The target was Rpo5, a subunit of the DNA-directed RNA polymerase of the archaeon Pyrobaculum aerophilum. The site, addressed here by a nanobody (VHH) of 125 residues, combined helices, strands and loops and mixed nonpolar side chains with charged ones.

Target sequence: MSRISLGVKEVTVIPREEAKELLKRMKLRPWQLPWIRASDPLAQKAGAKPGDVLKIVRESPTAGEAVVYRLVVPG

Starting nanobody sequence: QVQLQESGGGLVQPGGSLRLSCAASGFPVYFAIMGWFRQAPGKEREFVAASRAIRGTTNYADSVKGRFTISTDNAKNTVYLQMNSLNSGDTAVYYCAATDDLFDAGLREGDYDYWGQGTQVTVSS

Folding the sequences together gives this model.
């Protein structure tokens, strides 16, 4: 389990209001986010369900941290 | 440039069946909450059915549960409302509605951003 999380500092499902504000700031519709399957170990670790937005905080050699967002999809 | 176009309305006898279609453009129905509402003359628009395809859930108004079925065809980007056992209380203009706010429940008129023009269903005895 831990080796699939290598380099990942945090994985969480973000609250509804935070997800809406994020998409507004990025000027994106939900379907335009990169997605991650609900069966993915990171999605499972966060307890994510299809339709959720997943926040993944990774270690970055150049920036210290990198934050990425994924739309959780079935599968 | 989101557009919703309903079709399939008409005159039907009590106990009959009718299938409404809503062709969508400008967004994929799979990633949207799709809803059907209806409005009888002199009444407020009321919820009929909703589909949240990505979450795998559907909801129906109590008055139509067991008689109406919402479904989608992702290849045609179209949502349907199959209406069985129709009665005079089902006479109304039926509207297709959509929102891509995947966090809404889709049960209220205010949850939807986009609306079609409506199609008339008349059940006559």
């Amino acid at each position: 389990m831990s080796r699939i999380s290598l380099g990942v500092k945090e994985v969480t499902v973000i609250p509804r209001e935070e997800a809406k504000e994020l998409l507004k700031r990025m000027k994106l519709r939900p379907w335009q986010l990169p997605w991650i399957r609900a069966s993915d170990p990171l999605a499972q670790k966060a307890g994510a369900k299809p339709g959720d937005v997943l926040k993944i905080v990774r270690e970055s050699p150049t920036a210290g941290e990198a934050v990425v967002y994924r739309l959780v999809v079935p599968g | 440039q989101v557009q919703l176009q309903e079709s399939g309305g008409g005159l039907v006898q009590p106990g009959g069946s009718l299938r409404l279609s809503c062709a969508a453009s400008g967004f994929p129905v799979y990633f949207a909450i799709m809803g059907w509402f209806r409005q009888a003359p002199g009444k407020e628009r009321e919820f009929v059915a909703a589909s949240r395809a990505i979450r795998g859930t559907t909801n129906y108004a109590d008055s139509v549960k067991g008689r109406f079925t919402i479904s989608t065809d992702n290849a045609k980007n179209t949502v349907y409302l199959q209406m069985n056992s129709l009665n005079s209380g089902d006479t109304a203009v039926y509207y297709c509605a959509a929102t891509d706010d995947l966090f809404d429940a889709g049960l209220r008129e205010g949850d939807y951003d986009y609306w079609g023009q409506g199609t008339q269903v008349t059940v006559s005895s």

Residues were numbered sequentially along each chain, without an antibody numbering scheme. At the start, the nanobody's first complementarity-determining loop (CDR1) lay against target Trp31, Leu71, Val73 and Pro74. CDR2 reached target Gly51 and Pro74, and CDR3 met target Arg16, Ala19, Lys20, Arg29 and Pro30. Each trial introduced one mutation into the best design so far, termed the current lead, and was judged against it. All structures and binding effects were computed rather than measured.

## Trial 1: P28D

Binder Pro28, which rested against target Trp31 from CDR1, was changed to aspartate. With P28D, the predicted association with the target deteriorated, and the mutation was discarded. The variant could not be placed reliably on the target. A carboxylate was probably a poorer partner for the indole than the rigid, nonpolar proline ring.

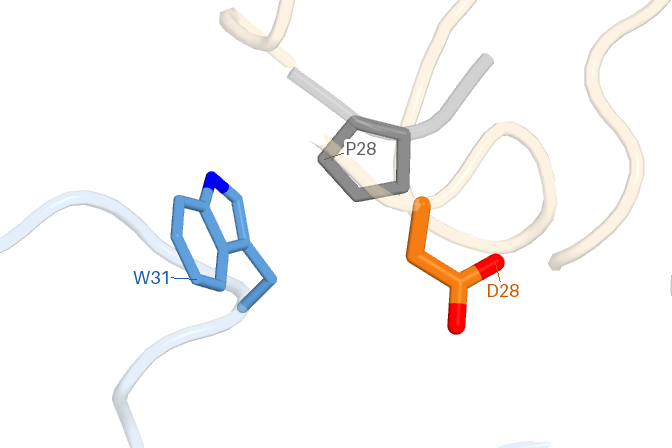
P28D beside target Trp31, with the old side chain in gray, the new one in orange and the target in blue. Dashes in these pictures mark polar contacts in a single prediction; some don't hold up in repeat predictions, and the text doesn't count them.

## Trial 2: F27V

The neighboring binder residue Phe27, also in contact with target Trp31, was replaced by valine. All told, the F27V variant was predicted to bind about as well as the current lead, which stayed in place. Valine still touched the tryptophan, suggesting that a smaller hydrophobic group could stand in for the aromatic ring.

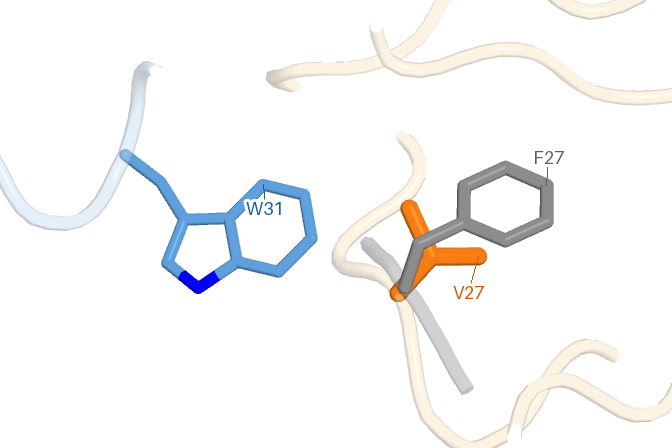
F27V beside target Trp31.

## Trial 3: L102I

In CDR3, Leu102 lay against target Pro30 and was exchanged for its isomer, isoleucine. Modeling suggested that, upon L102I, the binder retained its affinity, and the mutation was not adopted. Ile102 kept the proline contact, while binder Ile54 reached target Leu71 and binder Phe103 reached target Leu23. These additions apparently brought no net benefit.

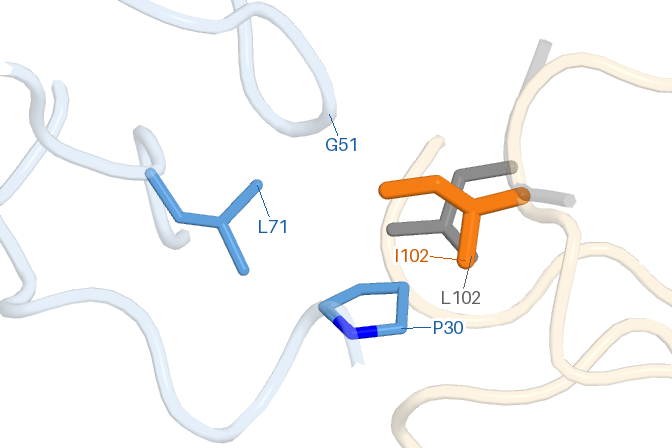
L102I with target Pro30, Gly51 and Leu71.

## Trial 4: P28G

Glycine replaced binder Pro28, removing the ring that met target Trp31. With P28G, the modeled association weakened, so proline was kept. No dependable model of the complex emerged. Glycine has no side chain to pack and allows much more backbone motion, and either property could have unsettled CDR1.

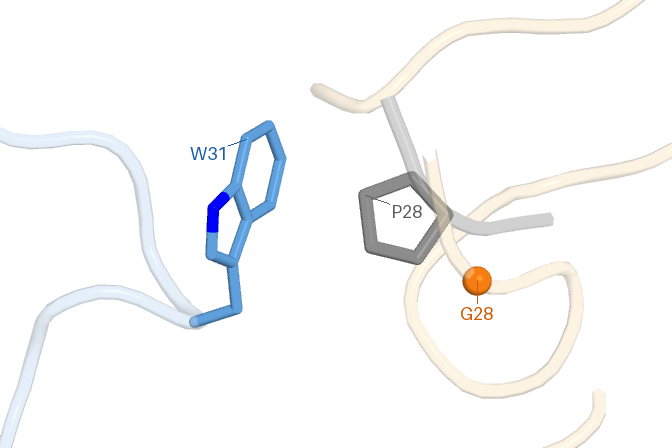
P28G beside target Trp31.

## Trial 5: Y30F

Tyr30 of CDR1, which leaned on target Pro74, was changed to phenylalanine, deleting its hydroxyl. The Y30F variant was predicted to bind more strongly and became the current lead. Phe30 preserved the proline contact, and binder Ile54 gained one with target Leu71. The hydroxyl had no evident partner on the target, so its removal may have lowered the cost of shedding water at this nonpolar spot.

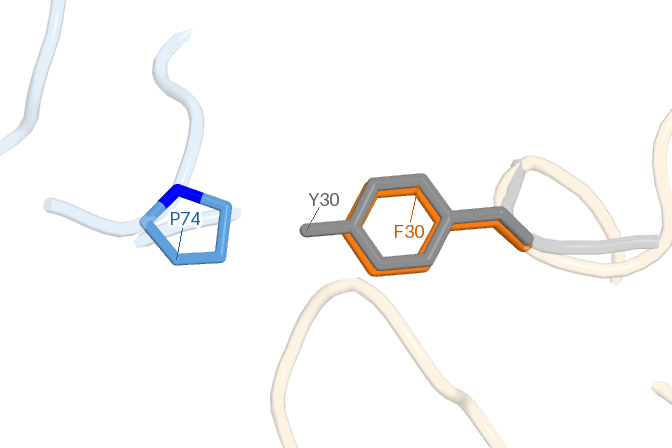
Y30F beside target Pro74.

## Trial 6: I54L

In the Y30F lead, Ile54 of CDR2 touched target Gly51 and Leu71, and it was mutated to leucine. Modeling suggested that affinity was essentially unchanged upon I54L, and isoleucine stayed. Leu54 kept both contacts and extended to target Val73 and Pro74, while binder Arg55 settled against target Gly51. The wider footprint did not translate into a predicted gain.

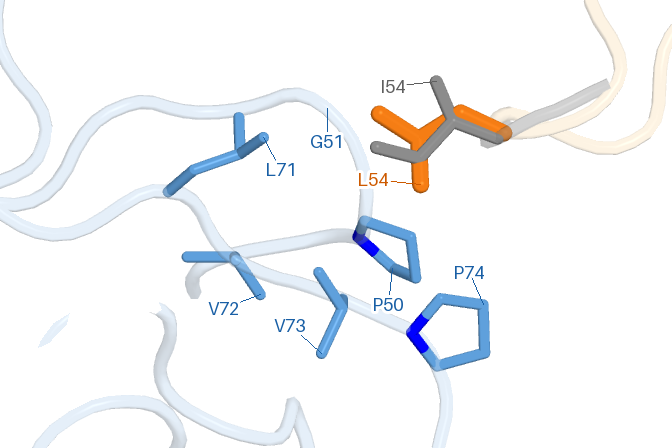
I54L with target Pro50, Gly51 and Leu71 through Pro74.

## Trial 7: F31L

Phe31 of CDR1, nestled among target Trp31, Trp35 and Leu71, was replaced by leucine. With F31L, the computed association deteriorated, and the mutation was dropped. The binder's position became too uncertain to assign contacts. Although hydrophobic, leucine probably lacked the reach and flat aromatic surface needed to engage both tryptophans.

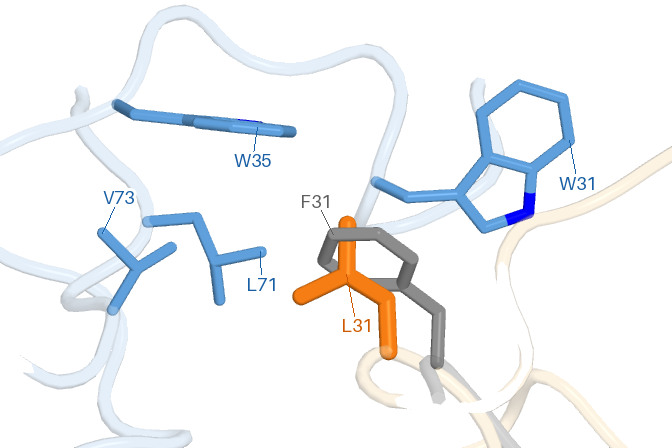
F31L with target Trp31, Trp35, Leu71 and Val73.

## Trial 8: R55S

Arg55 of CDR2 formed a salt bridge with target Asp52 and was shortened to serine. Overall, the R55S variant was predicted to bind much as before, leaving the current lead unchanged. Ser55 only grazed target Pro50. The lost salt bridge had presumably contributed little in this design, as often happens when water competes for the charges.

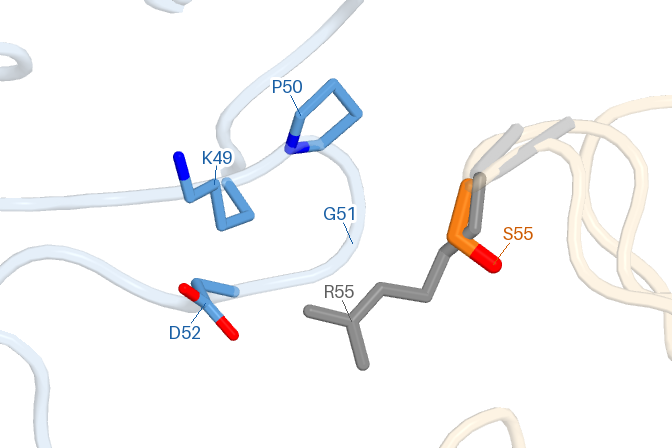
R55S with target Lys49, Pro50, Gly51 and Asp52.

## Trial 9: F27K

Lysine was introduced in place of binder Phe27, next to target Trp31. Modeling suggested that, upon F27K, the binder lost affinity, and phenylalanine was retained. The geometry of this complex remained unresolved. Since valine had been tolerated, the likely problem was the introduced charge more than the missing ring.

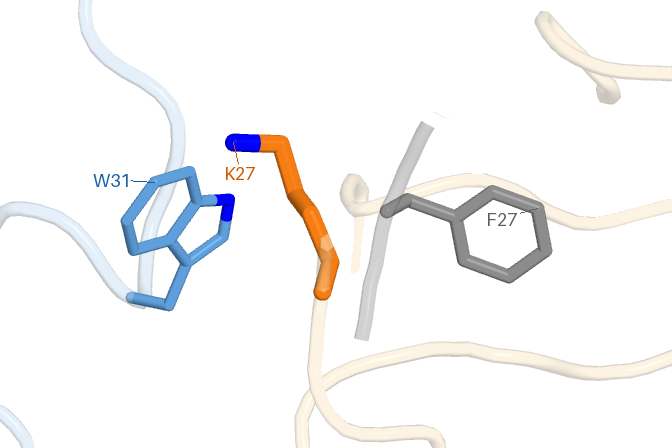
F27K beside target Trp31.

## Trial 10: R55F

Binder Arg55, the salt-bridge partner of target Asp52, was changed to phenylalanine. All told, the R55F variant was predicted to bind more weakly and was set aside. It yielded no trustworthy arrangement of the two chains. Serine had given up the same bridge without evident cost, so a bulky, nonpolar ring may simply have fitted this partly charged edge of the site poorly.

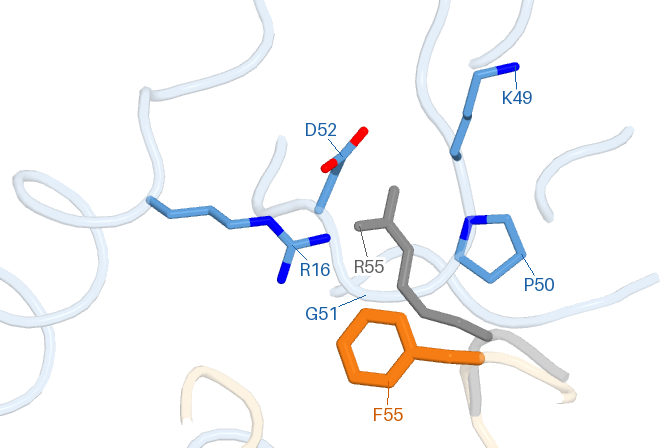
R55F with target Arg16 and Lys49 through Asp52.

## Trial 11: L102F

Binder Leu102, in contact with target Pro30, was enlarged to phenylalanine. With L102F, the predicted association held, and the current lead was kept. The ring maintained the proline contact and also reached target Gly51 and Leu71. There appeared to be room for a larger side chain, but little advantage in filling it.

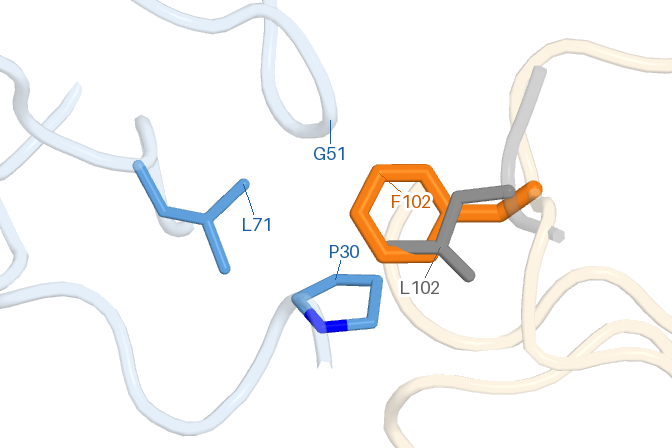
L102F with target Pro30, Gly51 and Leu71.

## Trial 12: D100F

Asp100 of CDR3 formed a salt bridge with target Arg29 and lay against target Pro30 and Trp31. It was replaced by phenylalanine. The D100F variant was predicted to bind far more strongly and became the current lead, now carrying Y30F and D100F.

Phe100 packed against the same target residues, and binder Tyr114 formed a new hydrogen bond to target Arg29. Elsewhere, binder Ile54 left target Leu71, and binder Phe103 lost both its backbone hydrogen bond to target Arg16 and its contact with target Lys20. The proline, the indole and the arginine's hydrocarbon stem probably suited an aromatic ring much better than a carboxylate, enough to outweigh these losses and that of the salt bridge.

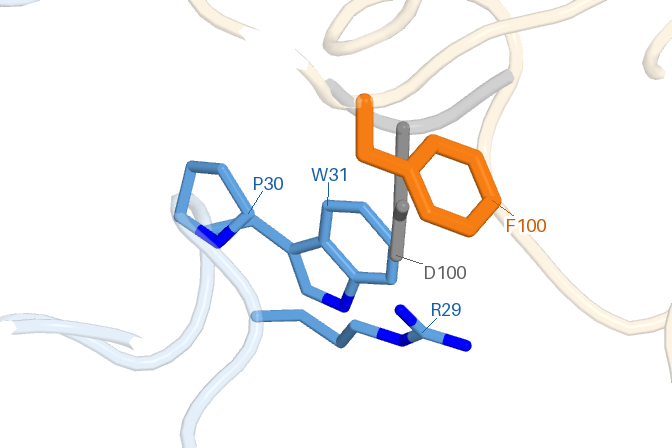
D100F with target Arg29, Pro30 and Trp31.

## Trial 13: I54L

In the new lead, binder Ile54 rested on target Pro50 and Gly51, and it was again changed to leucine. Modeling suggested that this time the binder lost affinity, so I54L was rejected. Leu54 touched target Gly51, Leu71 and Val73 but no longer Pro50. That contact may have mattered, since isoleucine had not been making it when the same mutation was neutral.

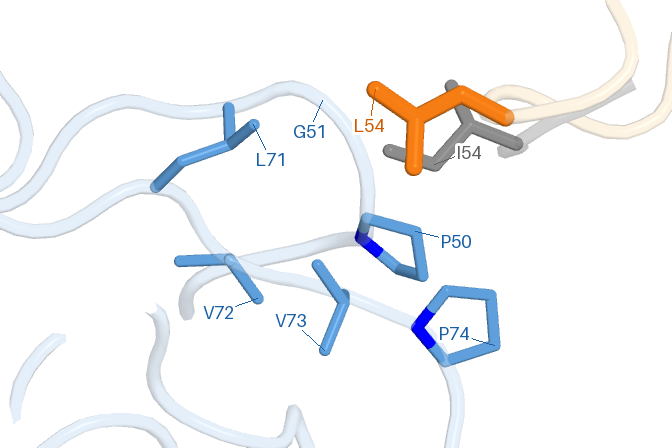
I54L with target Pro50, Gly51, Leu71, Val72, Val73 and Pro74.

## Trial 14: L102I

Binder Leu102, now touching target Ala19 as well as Pro30, was again exchanged for isoleucine. With L102I, the modeled association deteriorated, and leucine remained. Ile102 kept only the proline contact. In CDR2, Ile54 shifted from target Pro50 to Leu71, and Arg55 traded its hydrogen bond to the Pro50 backbone for contact with target Gly51. Binder Phe103 regained target Lys20. Branching nearer the backbone, harmless earlier, may have disturbed the fit adopted after D100F.

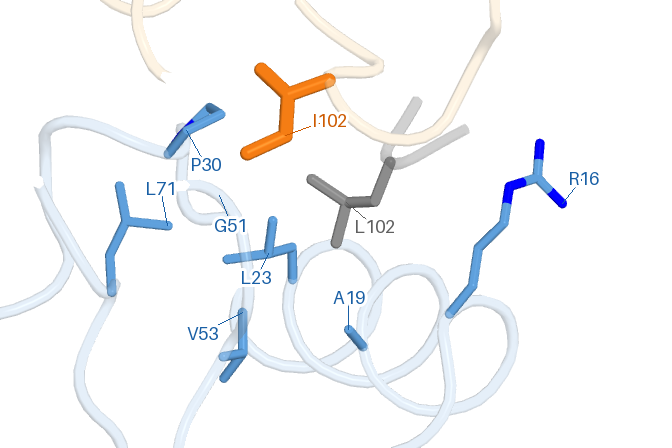
L102I with target Arg16, Ala19, Leu23, Pro30, Gly51, Val53 and Leu71.

## Trial 15: D101N

Asp101 of CDR3 formed salt bridges with target Arg16 and Lys20 and also packed against the lysine. It was changed to asparagine, a neutral residue of similar size. All told, the D101N variant was predicted to bind far more weakly and was discarded. Asn101 still touched the lysine, but the salt bridges were gone, and binder Ile54, Arg55 and Phe103 changed contacts as in the preceding trial. The negative charge facing this basic helical surface was most likely the important feature.

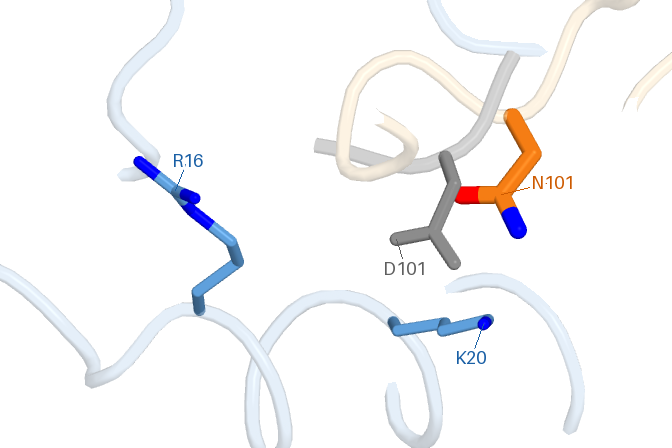
D101N with target Arg16 and Lys20.

## Trial 16: R55P

Binder Arg55, which in this lead both hydrogen-bonded to the backbone of target Pro50 and paired with target Asp52, was replaced by proline. Modeling suggested a large loss of affinity upon R55P, and arginine was kept. The variant's orientation on the target could not be established. Proline cannot make either side-chain interaction, and given the earlier tolerance of serine, it may also have distorted the CDR2 backbone.

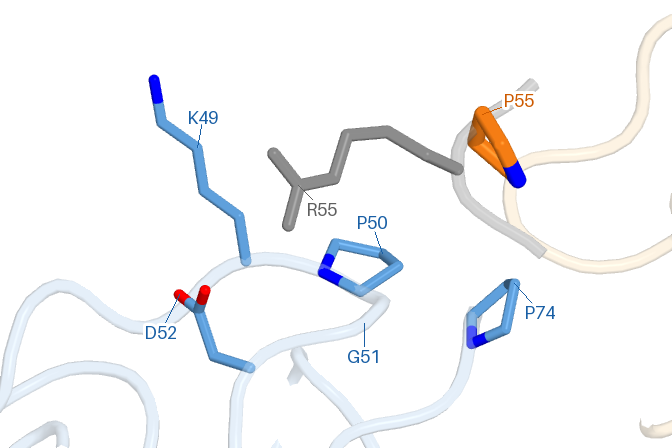
R55P with target Lys49 through Asp52 and Pro74.

## Trial 17: F27E

Binder Phe27, still lying against target Trp31, was mutated to glutamate. With F27E, the predicted association deteriorated sharply, and the current lead stood. Glu27 remained against the tryptophan and binder Phe103 regained target Lys20, so the contacts alone did not explain the result. Together with the valine and lysine variants, it suggested that charge of either sign was unwelcome here.

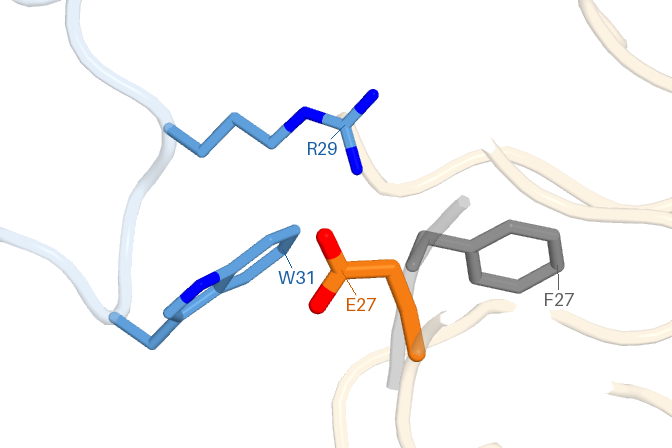
F27E with target Arg29 and Trp31.

## Trial 18: P28S

Serine took the place of binder Pro28, another partner of target Trp31. The P28S variant was predicted to bind much more weakly and was not carried forward. Its modeled complex was too uncertain to interpret. As with aspartate and glycine, the likely cause was loss of the proline ring, which both restrains the loop and offers a nonpolar face to the indole.

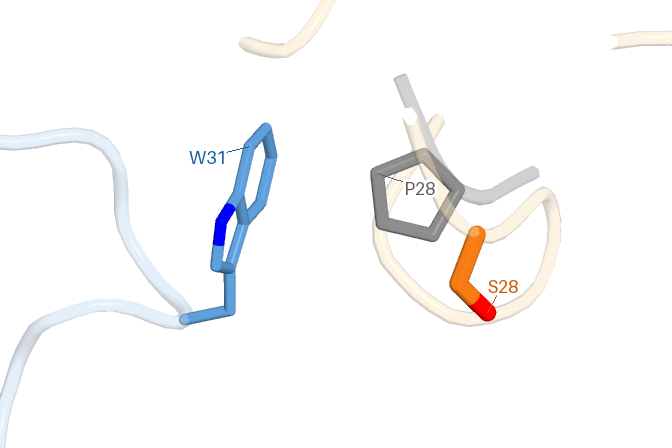
P28S beside target Trp31.

## Trial 19: F103L

Phe103 of CDR3, by then touching only target Arg16, was changed to leucine. Modeling suggested that, upon F103L, the binder gained affinity, and this variant became the current lead. Leu103 lay against the same arginine, so the contacts did not account for the gain. A smaller side chain may have been easier to accommodate beside the helix.

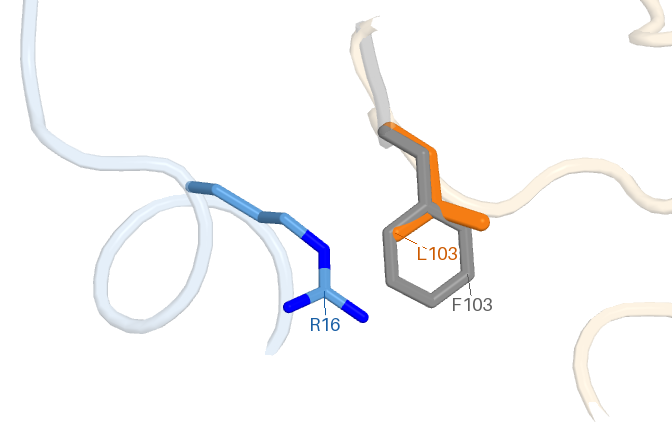
F103L beside target Arg16.

## The resulting design and the target's preferences

The best design overall carried Y30F, D100F and F103L. It was predicted to bind far more strongly than the starting nanobody, and its interface was modeled with confidence.

Final nanobody sequence: QVQLQESGGGLVQPGGSLRLSCAASGFPVFFAIMGWFRQAPGKEREFVAASRAIRGTTNYADSVKGRFTISTDNAKNTVYLQMNSLNSGDTAVYYCAATFDLLDAGLREGDYDYWGQGTQVTVSS

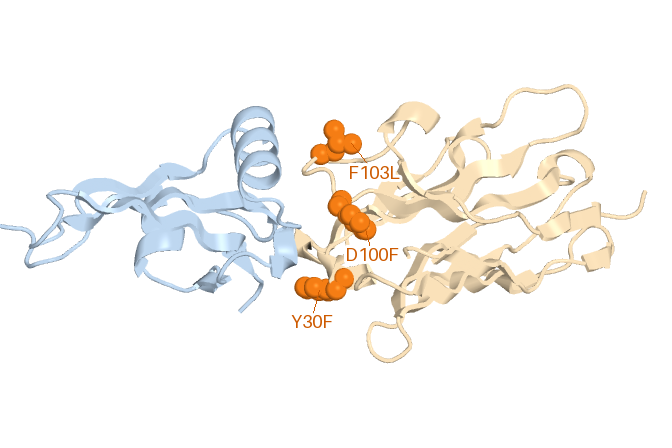
The final complex, with the target in pale blue, the binder in pale orange and the side chains that differ from the start as orange spheres.

The predictions favored a nonpolar enclosure for target Trp31, built from binder positions 27, 28, 31 and 100. Position 27 accepted phenylalanine or valine, position 28 favored proline over every alternative tried, and position 31 preferred phenylalanine to leucine. Phenylalanine at position 100 gave the largest predicted gain, despite replacing a salt bridge. Nearby, target Pro74 was better matched by phenylalanine than by tyrosine at binder position 30.

Along the target helix, the models favored a negative charge at binder position 101, facing target Arg16 and Lys20, followed by leucines at binder positions 102 and 103. In CDR2 they favored keeping Ile54 against target Pro50, Gly51 and Pro74, and Arg55 bonded to target Pro50 and Asp52, although serine had sufficed at position 55 in an earlier lead. Hydrogen bonds from binder Arg52 to the backbone of target Gly51 and from binder Tyr114 to target Arg29 completed the interface, but neither binder residue was mutated.

The predictions argued against charge at binder position 27, removing the rings at 28 and 31, neutralizing 101, and placing phenylalanine or proline at 55. Once binder Phe100 was present, they also disfavored swapping leucine and isoleucine at positions 54 and 102.